Our target is mannose-1-phosphate guanylyltransferase, an enzyme that makes GDP-mannose. The site we are looking at lies mostly on beta strands, where hydrophobic side chains mix with polar and charged ones.

Here is the target sequence, which may cover just one domain: MSPKCKNESERPWGHYEVLMQRPGYKVKILTVLPHSEISLQRHSHRSEHWHIVSGKGIVTKNESEIKVLAGDSVDFPVNEVHRVKNIDNENLVLVEIAQGNYLGEDDIVRLEDKYGRI

And here is our starting design, a 73-residue minibinder with two helices: EEEEEEEEETESELEREIRLGLRIARTLRRVLPRFFRRRGFRGAENREEFREVQRAADRLYARFLRRLRRRQQ

Predicted starting complex, target first:
């Protein structure tokens, strides 16, 4: 287990890398492993824009589920519940643009977590 | 046979990683400027942020190209 991530963070579902952070926004690349999912979650201080780079999955947006493919985008206003599940055998890769007045990674409420982090 | 398959899979994984990095870089160069324009960012601020996004994408692209060249030496 190599501790070589300066801008990357490992998670049970995969990993992310922070590409850029400036006042008011943060850009991350998320990689969700096959058949894995991020927690069902919401954020109190930021909105998010997701753009699918590669792979496919099911995005939860509040109570709706949306099938997404490379090229698709989804927006999540502040406090909107969201999750993505990777339903494929290849990595699901997406760009996340977070916008708001507080962008710390501790701004998260997990509602459901397959990996027990609640 | 398994050793050859594992080495071939490892090299194939590296090639996929590099191709993915290139796709990410192209995506960032395309998507982020549209995002900032749609959000109503004004004049010089949009241009400066756009340039920062382009530089970040260029650094990512260069990083993966360097990895590819090292593998081909």
């Amino acid at each position: 287990m190599s501790p070589k991530c300066k801008n990357e963070s490992e998670r049970p579902w995969g990993h992310y890398e922070v590409l850029m952070q400036r006042p008011g926004y943060k850009v991350k690349i998320l990689t969700v492993l096959p058949h894995s999912e991020i927690s069902l979650q919401r954020h109190s201080h930021r909105s998010e824009h997701w753009h699918i780079v590669s792979g496919k999955g099911i995005v939860t947006k509040n109570e709706s589920e949306i099938k997404v493919l490379a090229g698709d985008s989804v927006d999540f206003p502040v406090n909107e519940v969201h999750r993505v599940k990777n339903i494929d055998n290849e990595n699901l890769v997406l760009v996340e643009i977070a916008q708001g007045n507080y962008l710390g990674e501790d701004d998260i409420v997990r509602l459901e977590d397959k990996y027990g982090r609640i | 046979e398994e050793e050859e398959e594992e080495e071939e899979e490892t090299e194939s994984e590296l090639e996929r990683e590099i191709r993915l990095g290139l796709r990410i870089a192209r995506t960032l160069r395309r998507v982020l400027p549209r995002f900032f324009r749609r959000r109503g960012f004004r004049g010089a601020e949009n241009r400066e942020e756009f340039r920062e996004v382009q530089r970040a994408a260029d650094r990512l692209y260069a990083r993966f190209l360097r990895r590819l060249r090292r593998r081909q030496q």

All the structures and binding effects you will meet are computed, and none has been measured. In each round, a script makes substitutions in the best design so far, which we call the template. We begin with a binder that cannot be placed on the target with confidence.

## Round 1

We change Leu32 to Asn and Phe35 to Trp in the binder's first helix, and predicted binding is impaired. Neither version docks reliably, so contacts cannot tell us why.

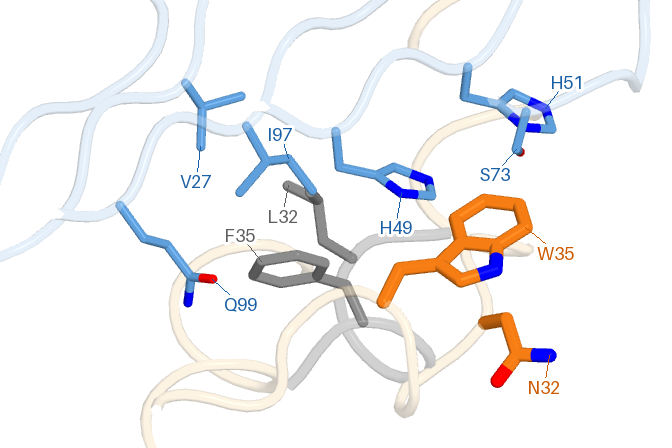
Leu32 to Asn and Phe35 to Trp near target Val27, His49 and Ile97, with old side chains gray, new ones orange and target residues blue. Throughout, dashed lines are the polar contacts of just the one model drawn; the text counts only contacts that most of the models share.

## Round 2

In simulations, the variant with Thr27 to Tyr, Glu52 to Asp and Arg63 to Tyr is predicted to bind about as favorably as the template. Tyr27 hydrogen-bonds to target His49 and rests against His51, Asp52 pairs with target Arg22, and Tyr63 finds no lasting partner. These plausible contacts bring no clear advantage, so we keep the starting design.

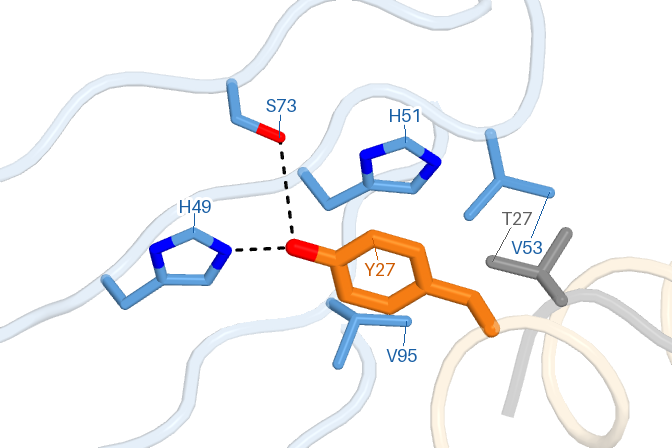
Thr27 to Tyr beside target His49, His51 and Val53.

## Round 3

Following Arg39 to Tyr and Arg63 to Phe, the binder is predicted to bind more weakly. Each helix trades a positive charge for an aromatic ring, but we have no trustworthy structure to explain the loss.

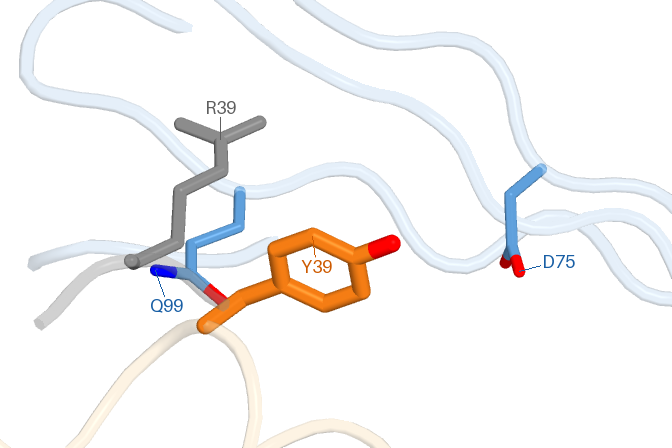
Arg39 to Tyr near target Asp75 and Gln99, with the old binder laid onto the new pose.

## Round 4

After Leu20 to His and Arg23 to Tyr, the target is expected to be bound about as well as by the template. On the first helix, His20 grazes target Ser54 and Tyr23 leans on target Val53. The template stays.

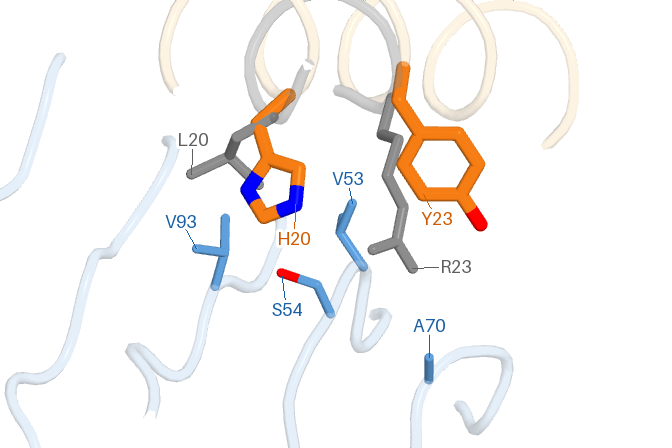
Leu20 to His and Arg23 to Tyr near target Val53 and Ser54.

## Round 5

The computed outcome for Glu2 to Phe and Ile24 to Thr, compared with the template, is a gain. The binder now has a credible placement, with Thr24 of the first helix against target Ile29. Phe2, in a loop, makes no steady contact. The smaller threonine may fit the strands better, though we cannot separate the two substitutions. Both enter the template.

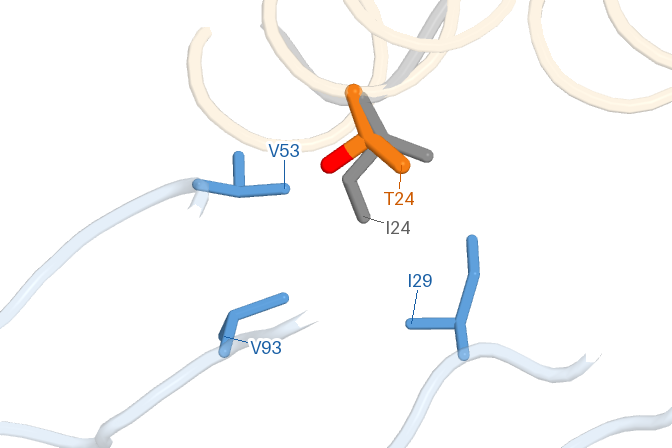
Ile24 to Thr among target Ile29, Val53 and Val93.

## Round 6

Under Leu32 to Phe, Ala56 to Val and Leu60 to Arg, predicted binding is severely impaired. In the template, Leu32 nestles against target Val27 and Ile97. On the second helix, Ala56 brushes target Leu19 and Met20, and Leu60 brushes target Glu17 and Ile29. All three replacements are larger, so crowding may be why the variant no longer docks reliably.

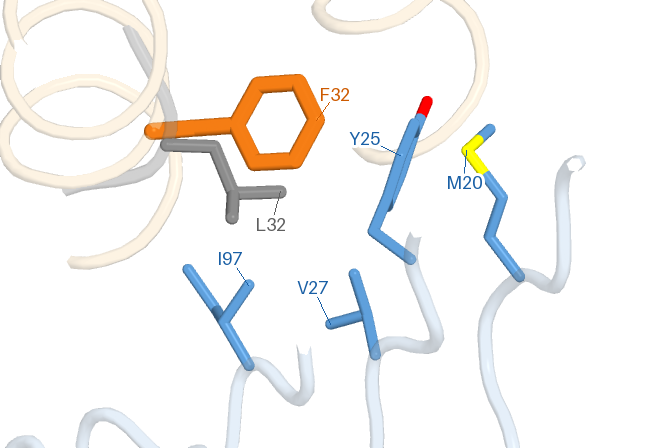
Leu32 to Phe near target Tyr25, Val27 and Ile97.

## Round 7

In simulations, the variant with Arg30 to Glu, Val53 to Ala and Leu60 to Lys is predicted to bind less favorably than the template. We have reversed a charge beside target His51, trimmed a side chain resting on target Met20, and put a charge near target Glu17 and Ile29. The placement becomes uncertain, and any of these could be responsible.

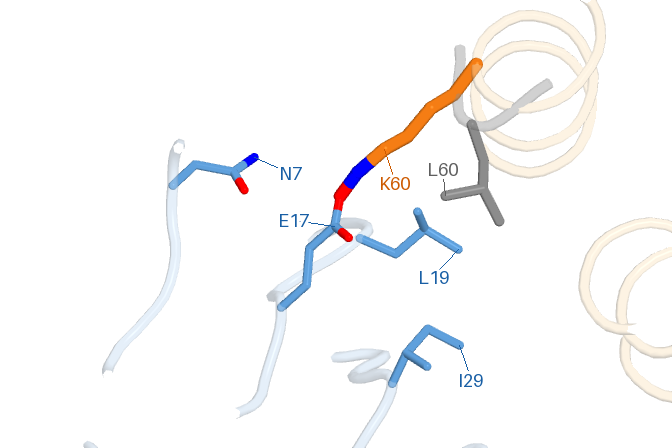
Leu60 to Lys near target Glu17, Leu19 and Ile29.

## Round 8

Following Arg30 to Phe and Val31 to Ala, the binder is predicted to bind far more weakly. The template's Val31 presses against target His51, which Arg30 only skims. Alanine may be too short to maintain that packing, but the variant has no dependable pose in which to check.

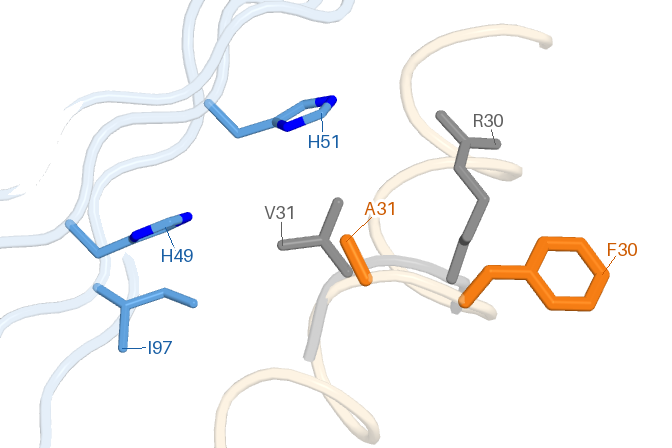
Arg30 to Phe and Val31 to Ala near target His49, His51 and Ile97.

## Round 9

After Glu1 to Asp and Leu28 to Ala, the target is expected to be bound far better than by the template. Binder position 1 has no steady contact either way. Leu28, in the first helix, packs against target Leu19 and Val95, whereas Ala28 scarcely reaches Leu19.

Why might less side chain help? Elsewhere, binder Arg23 gains contact with target Ser54 and binder Leu60 with target Leu19, while binder Thr27 leaves target His51. Removing bulk may let the helices settle differently. We carry both substitutions forward.

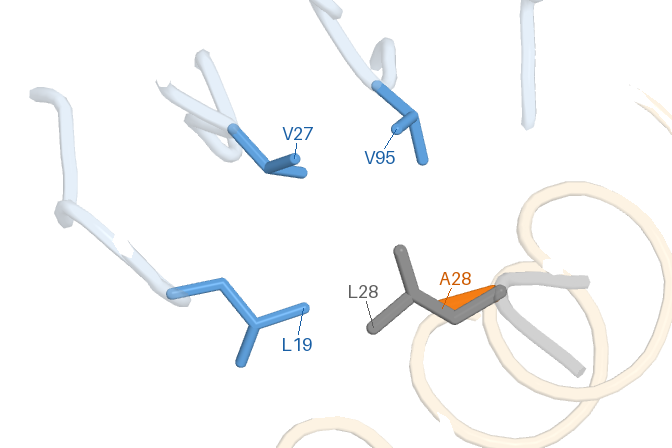
Leu28 to Ala among target Leu19, Val27 and Val95.

## Round 10

The computed outcome for Arg34 to Pro and Glu52 to Asp, against the new template, is a large loss. Glu52 lies against target Arg22, and Asp52 makes a salt bridge with it. Binder position 34 has no stable contact, but proline lacks the backbone hydrogen a helix needs and could distort the first helix.

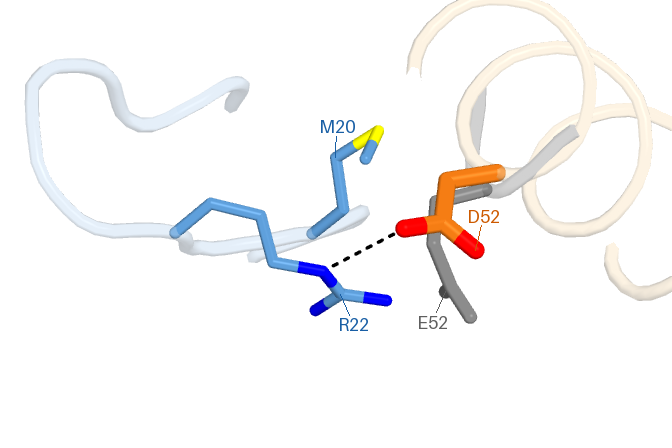
Glu52 to Asp beside target Met20 and Arg22.

## Round 11

Under Glu9 to Leu and Val53 to Ala, predicted binding is impaired. Binder position 9, in a loop, stays unengaged, and Ala53 still meets target Met20. Binder Glu52 gains a salt bridge to target Arg22, but Arg23 and Phe35 lose their packing against target Ser54 and Gln99, respectively. The cost may therefore be indirect.

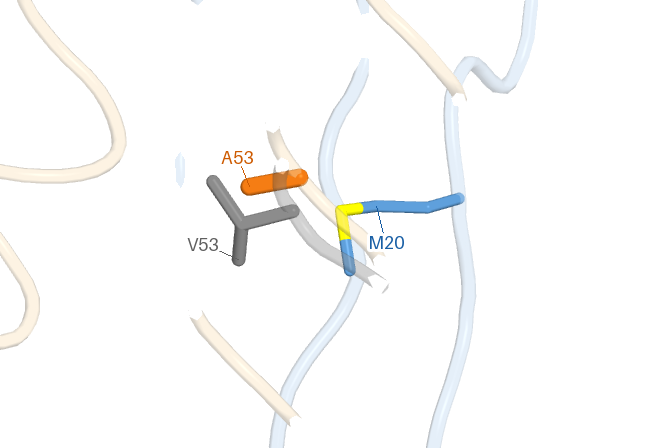
Binder Val53 to Ala beside target Met20.

## Round 12

In simulations, the variant with Arg39 to Ile, Val53 to Ala and Leu60 to Tyr is predicted to bind more favorably than the template. Binder position 39 exchanges a salt bridge with target Asp75 for packing against Gln99, and Ala53 has only a light touch on target Met20. Where Leu60 meets target Leu19 alone, the broad Tyr60 ring spans Glu17, Leu19 and Ile29.

The pose also shifts. Binder Arg38 takes over target Asp75, Arg67 pairs with target Glu17, Glu52 reaches target Met20, and Arg23 leaves target Ser54. Wider coverage by tyrosine plausibly contributes, and all three substitutions join the template.

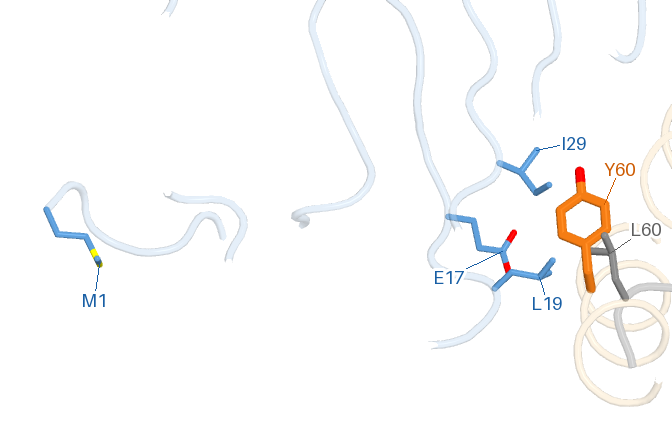
Leu60 to Tyr beside target Glu17, Leu19 and Ile29.

## Round 13

Following Arg30 to His and Ala56 to Ile, the binder is predicted to bind much more weakly. His30 gives up a faint contact with target His51. Ile56 reaches target Leu19 as well as Met20, yet binder Arg67 loses its bridge to target Glu17. Perhaps the added bulk displaces the second helix.

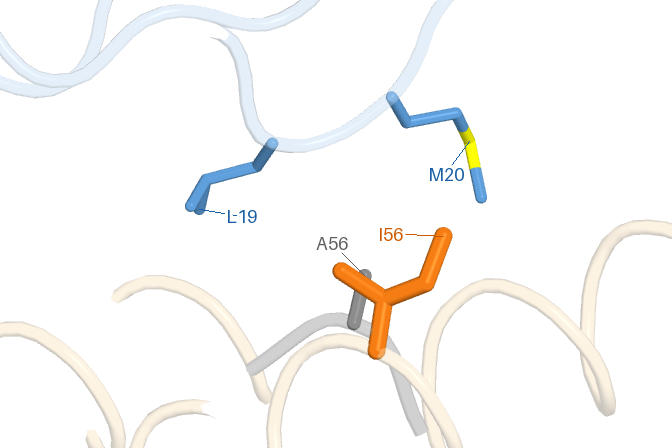
Ala56 to Ile beside target Leu19 and Met20.

## Round 14

After Arg16 to Tyr and Phe41 to Ala, the target is expected to be bound far worse than by the template. Tyr16 turns a glancing contact with target Glu90 into a hydrogen bond. However, the binder's loop loses the Phe41 ring that lies against target Tyr25, and Thr24 leaves target Val53. The lost packing probably outweighs the new bond.

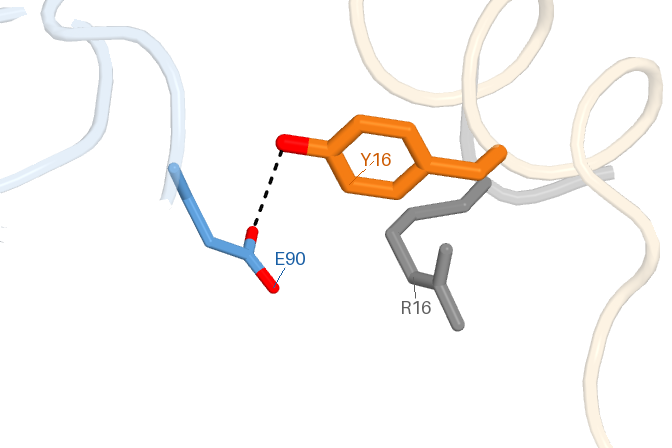
Arg16 to Tyr beside target Glu90.

## Round 15

The computed outcome for Glu6 to Gly, Glu45 to Ala and Glu52 to Asp, relative to the template, is a large loss. Neither loop position, 6 or 45, holds the target before or after. The shorter Asp52 leaves target Met20 and pairs with Arg22, while binder Glu49 loses its own bridge to that arginine. We seem to have sacrificed packing merely to swap partners.

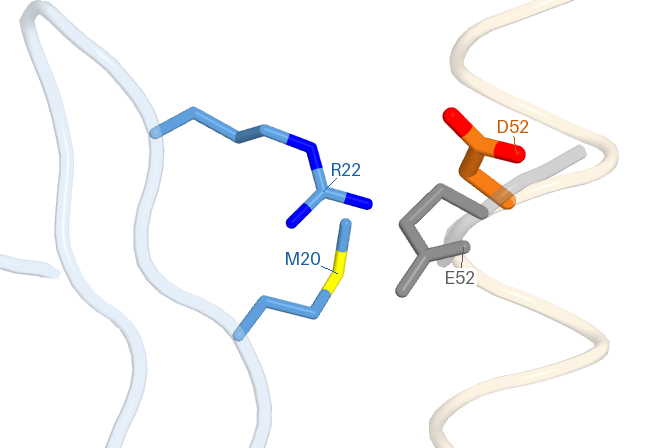
Glu52 to Asp near target Met20 and Arg22.

## Round 16

Under Phe36 to Tyr and Glu52 to Asp, predicted binding is sharply impaired. Phe36, in the first helix, touches target Met20 and Tyr25. Tyr36 keeps only Tyr25, adding a hydrogen bond, and Asp52 again trades target Met20 for Arg22. Although binder Thr24 gains target Val93, binder Phe35, Ile39 and Phe41 lose target His49, Gln99 and Tyr25, respectively. The new polar contacts appear to be poor compensation.

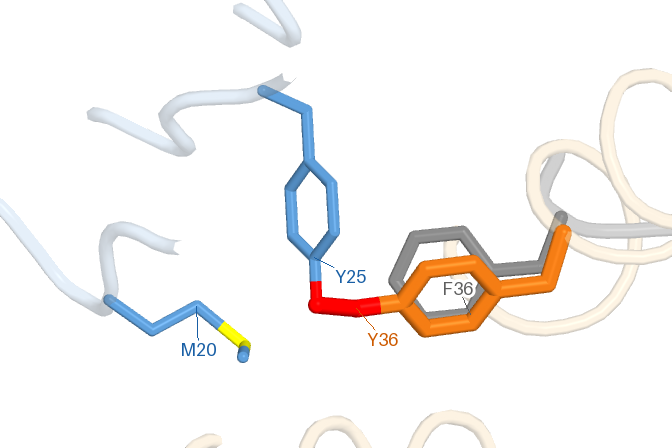
Phe36 to Tyr beside target Met20 and Tyr25.

## Round 17

In simulations, the variant with Glu45 to Ala and Tyr60 to Leu is predicted to bind less favorably than the template. Binder position 45 remains unengaged, and Thr24 gains target Val93. Leu60 keeps target Leu19 but misses Glu17 and Ile29, and the bridge from binder Arg67 disappears. This supports a role for the ring, without isolating it.

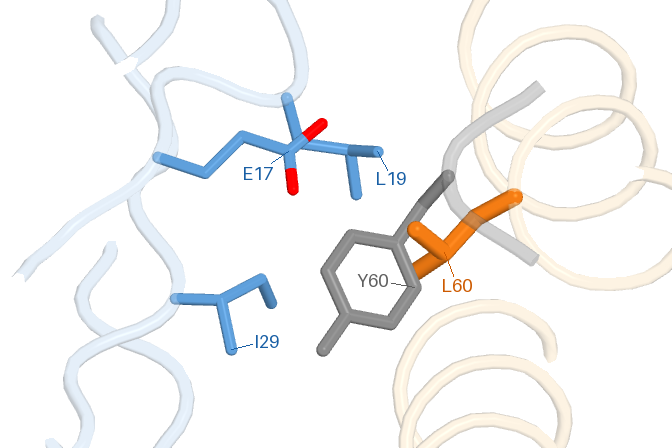
Tyr60 to Leu beside target Glu17, Leu19 and Ile29.

## Round 18

Following Arg23 to Lys and Tyr60 to Trp, the binder is predicted to bind more weakly. Lys23 preserves both the packing and the backbone hydrogen bond with target Val53. Trp60 retains tyrosine's partners and adds a hydrogen bond to target Glu17. Binder Thr24 does lose target Val53, but the contacts offer no clear explanation.

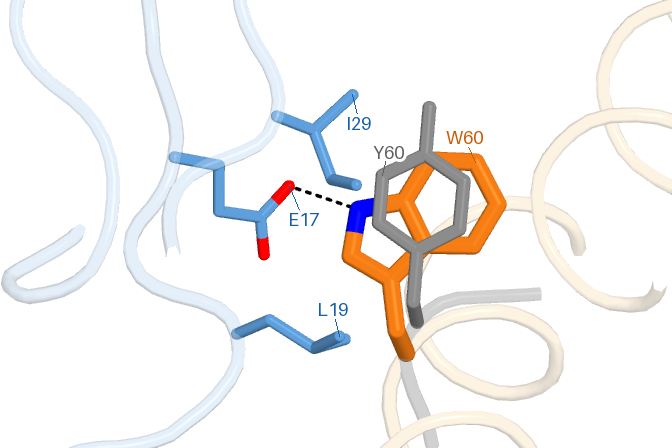
Tyr60 to Trp beside target Glu17, Leu19 and Ile29.

## Round 19

After Glu5 to Thr, Glu8 to Pro and Phe36 to Tyr, the target is expected to be bound far worse than by the template. Loop positions 5 and 8 make no lasting contact in either version. Tyr36 again hydrogen-bonds to target Tyr25 and loses Met20, while binder Phe41 leaves Tyr25 and Arg67 leaves target Glu17. Since Glu52 is intact this time, we have more reason to suspect that the hydroxyl disturbs the aromatic cluster.

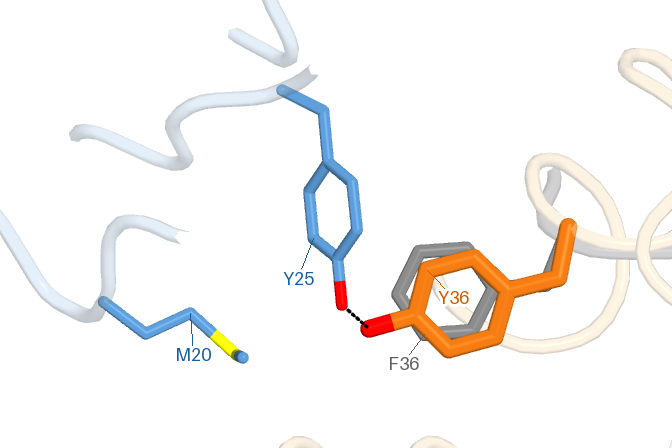
Phe36 to Tyr near target Met20 and Tyr25.

## What this target wants

Our best design is the template from round 12. It carries Glu1 to Asp, Glu2 to Phe, Ile24 to Thr, Leu28 to Ala, Arg39 to Ile, Val53 to Ala and Leu60 to Tyr. It has a confidently modelled interface and is predicted to bind far better than the start.

Here is its sequence: DFEEEEEEETESELEREIRLGLRTARTARRVLPRFFRRIGFRGAENREEFREAQRAADRYYARFLRRLRRRQQ

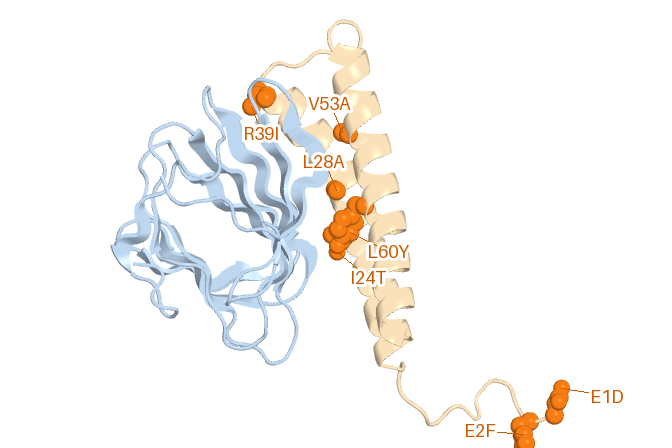
The final complex, with the target pale blue, the binder pale orange and side chains that differ from the start as orange spheres.

Our substitutions always come in groups, so lessons about single positions are inferences. The predictions favor a first helix that lays a largely hydrophobic face across the strands: Leu20 on target Val93, Val31 on His51, Leu32 on Val27 and Ile97, and Phe35 on His49 and Ile97. They favor compact side chains at binder positions 24 and 28, with Arg23, Thr24 and Thr27 gathered around target Val53, and phenylalanines at 36 and 41 against target Tyr25.

On the second helix, they favor Glu52 and a small Ala56 over target Met20, and Tyr60 across target Glu17, Leu19 and Ile29. Complementary charges complete the interface, with binder Arg38 facing target Asp75, Glu49 facing target Arg22, and Arg63 and Arg67 facing target Glu17.

The predictions disfavor designs with extra bulk at binder position 56, proline within the first helix, tyrosine at 36, alanine at 41 or, once the binder is well seated, aspartate at 52. On this surface, they repeatedly prefer well-fitted packing to a new hydrogen bond or salt bridge gained at its expense.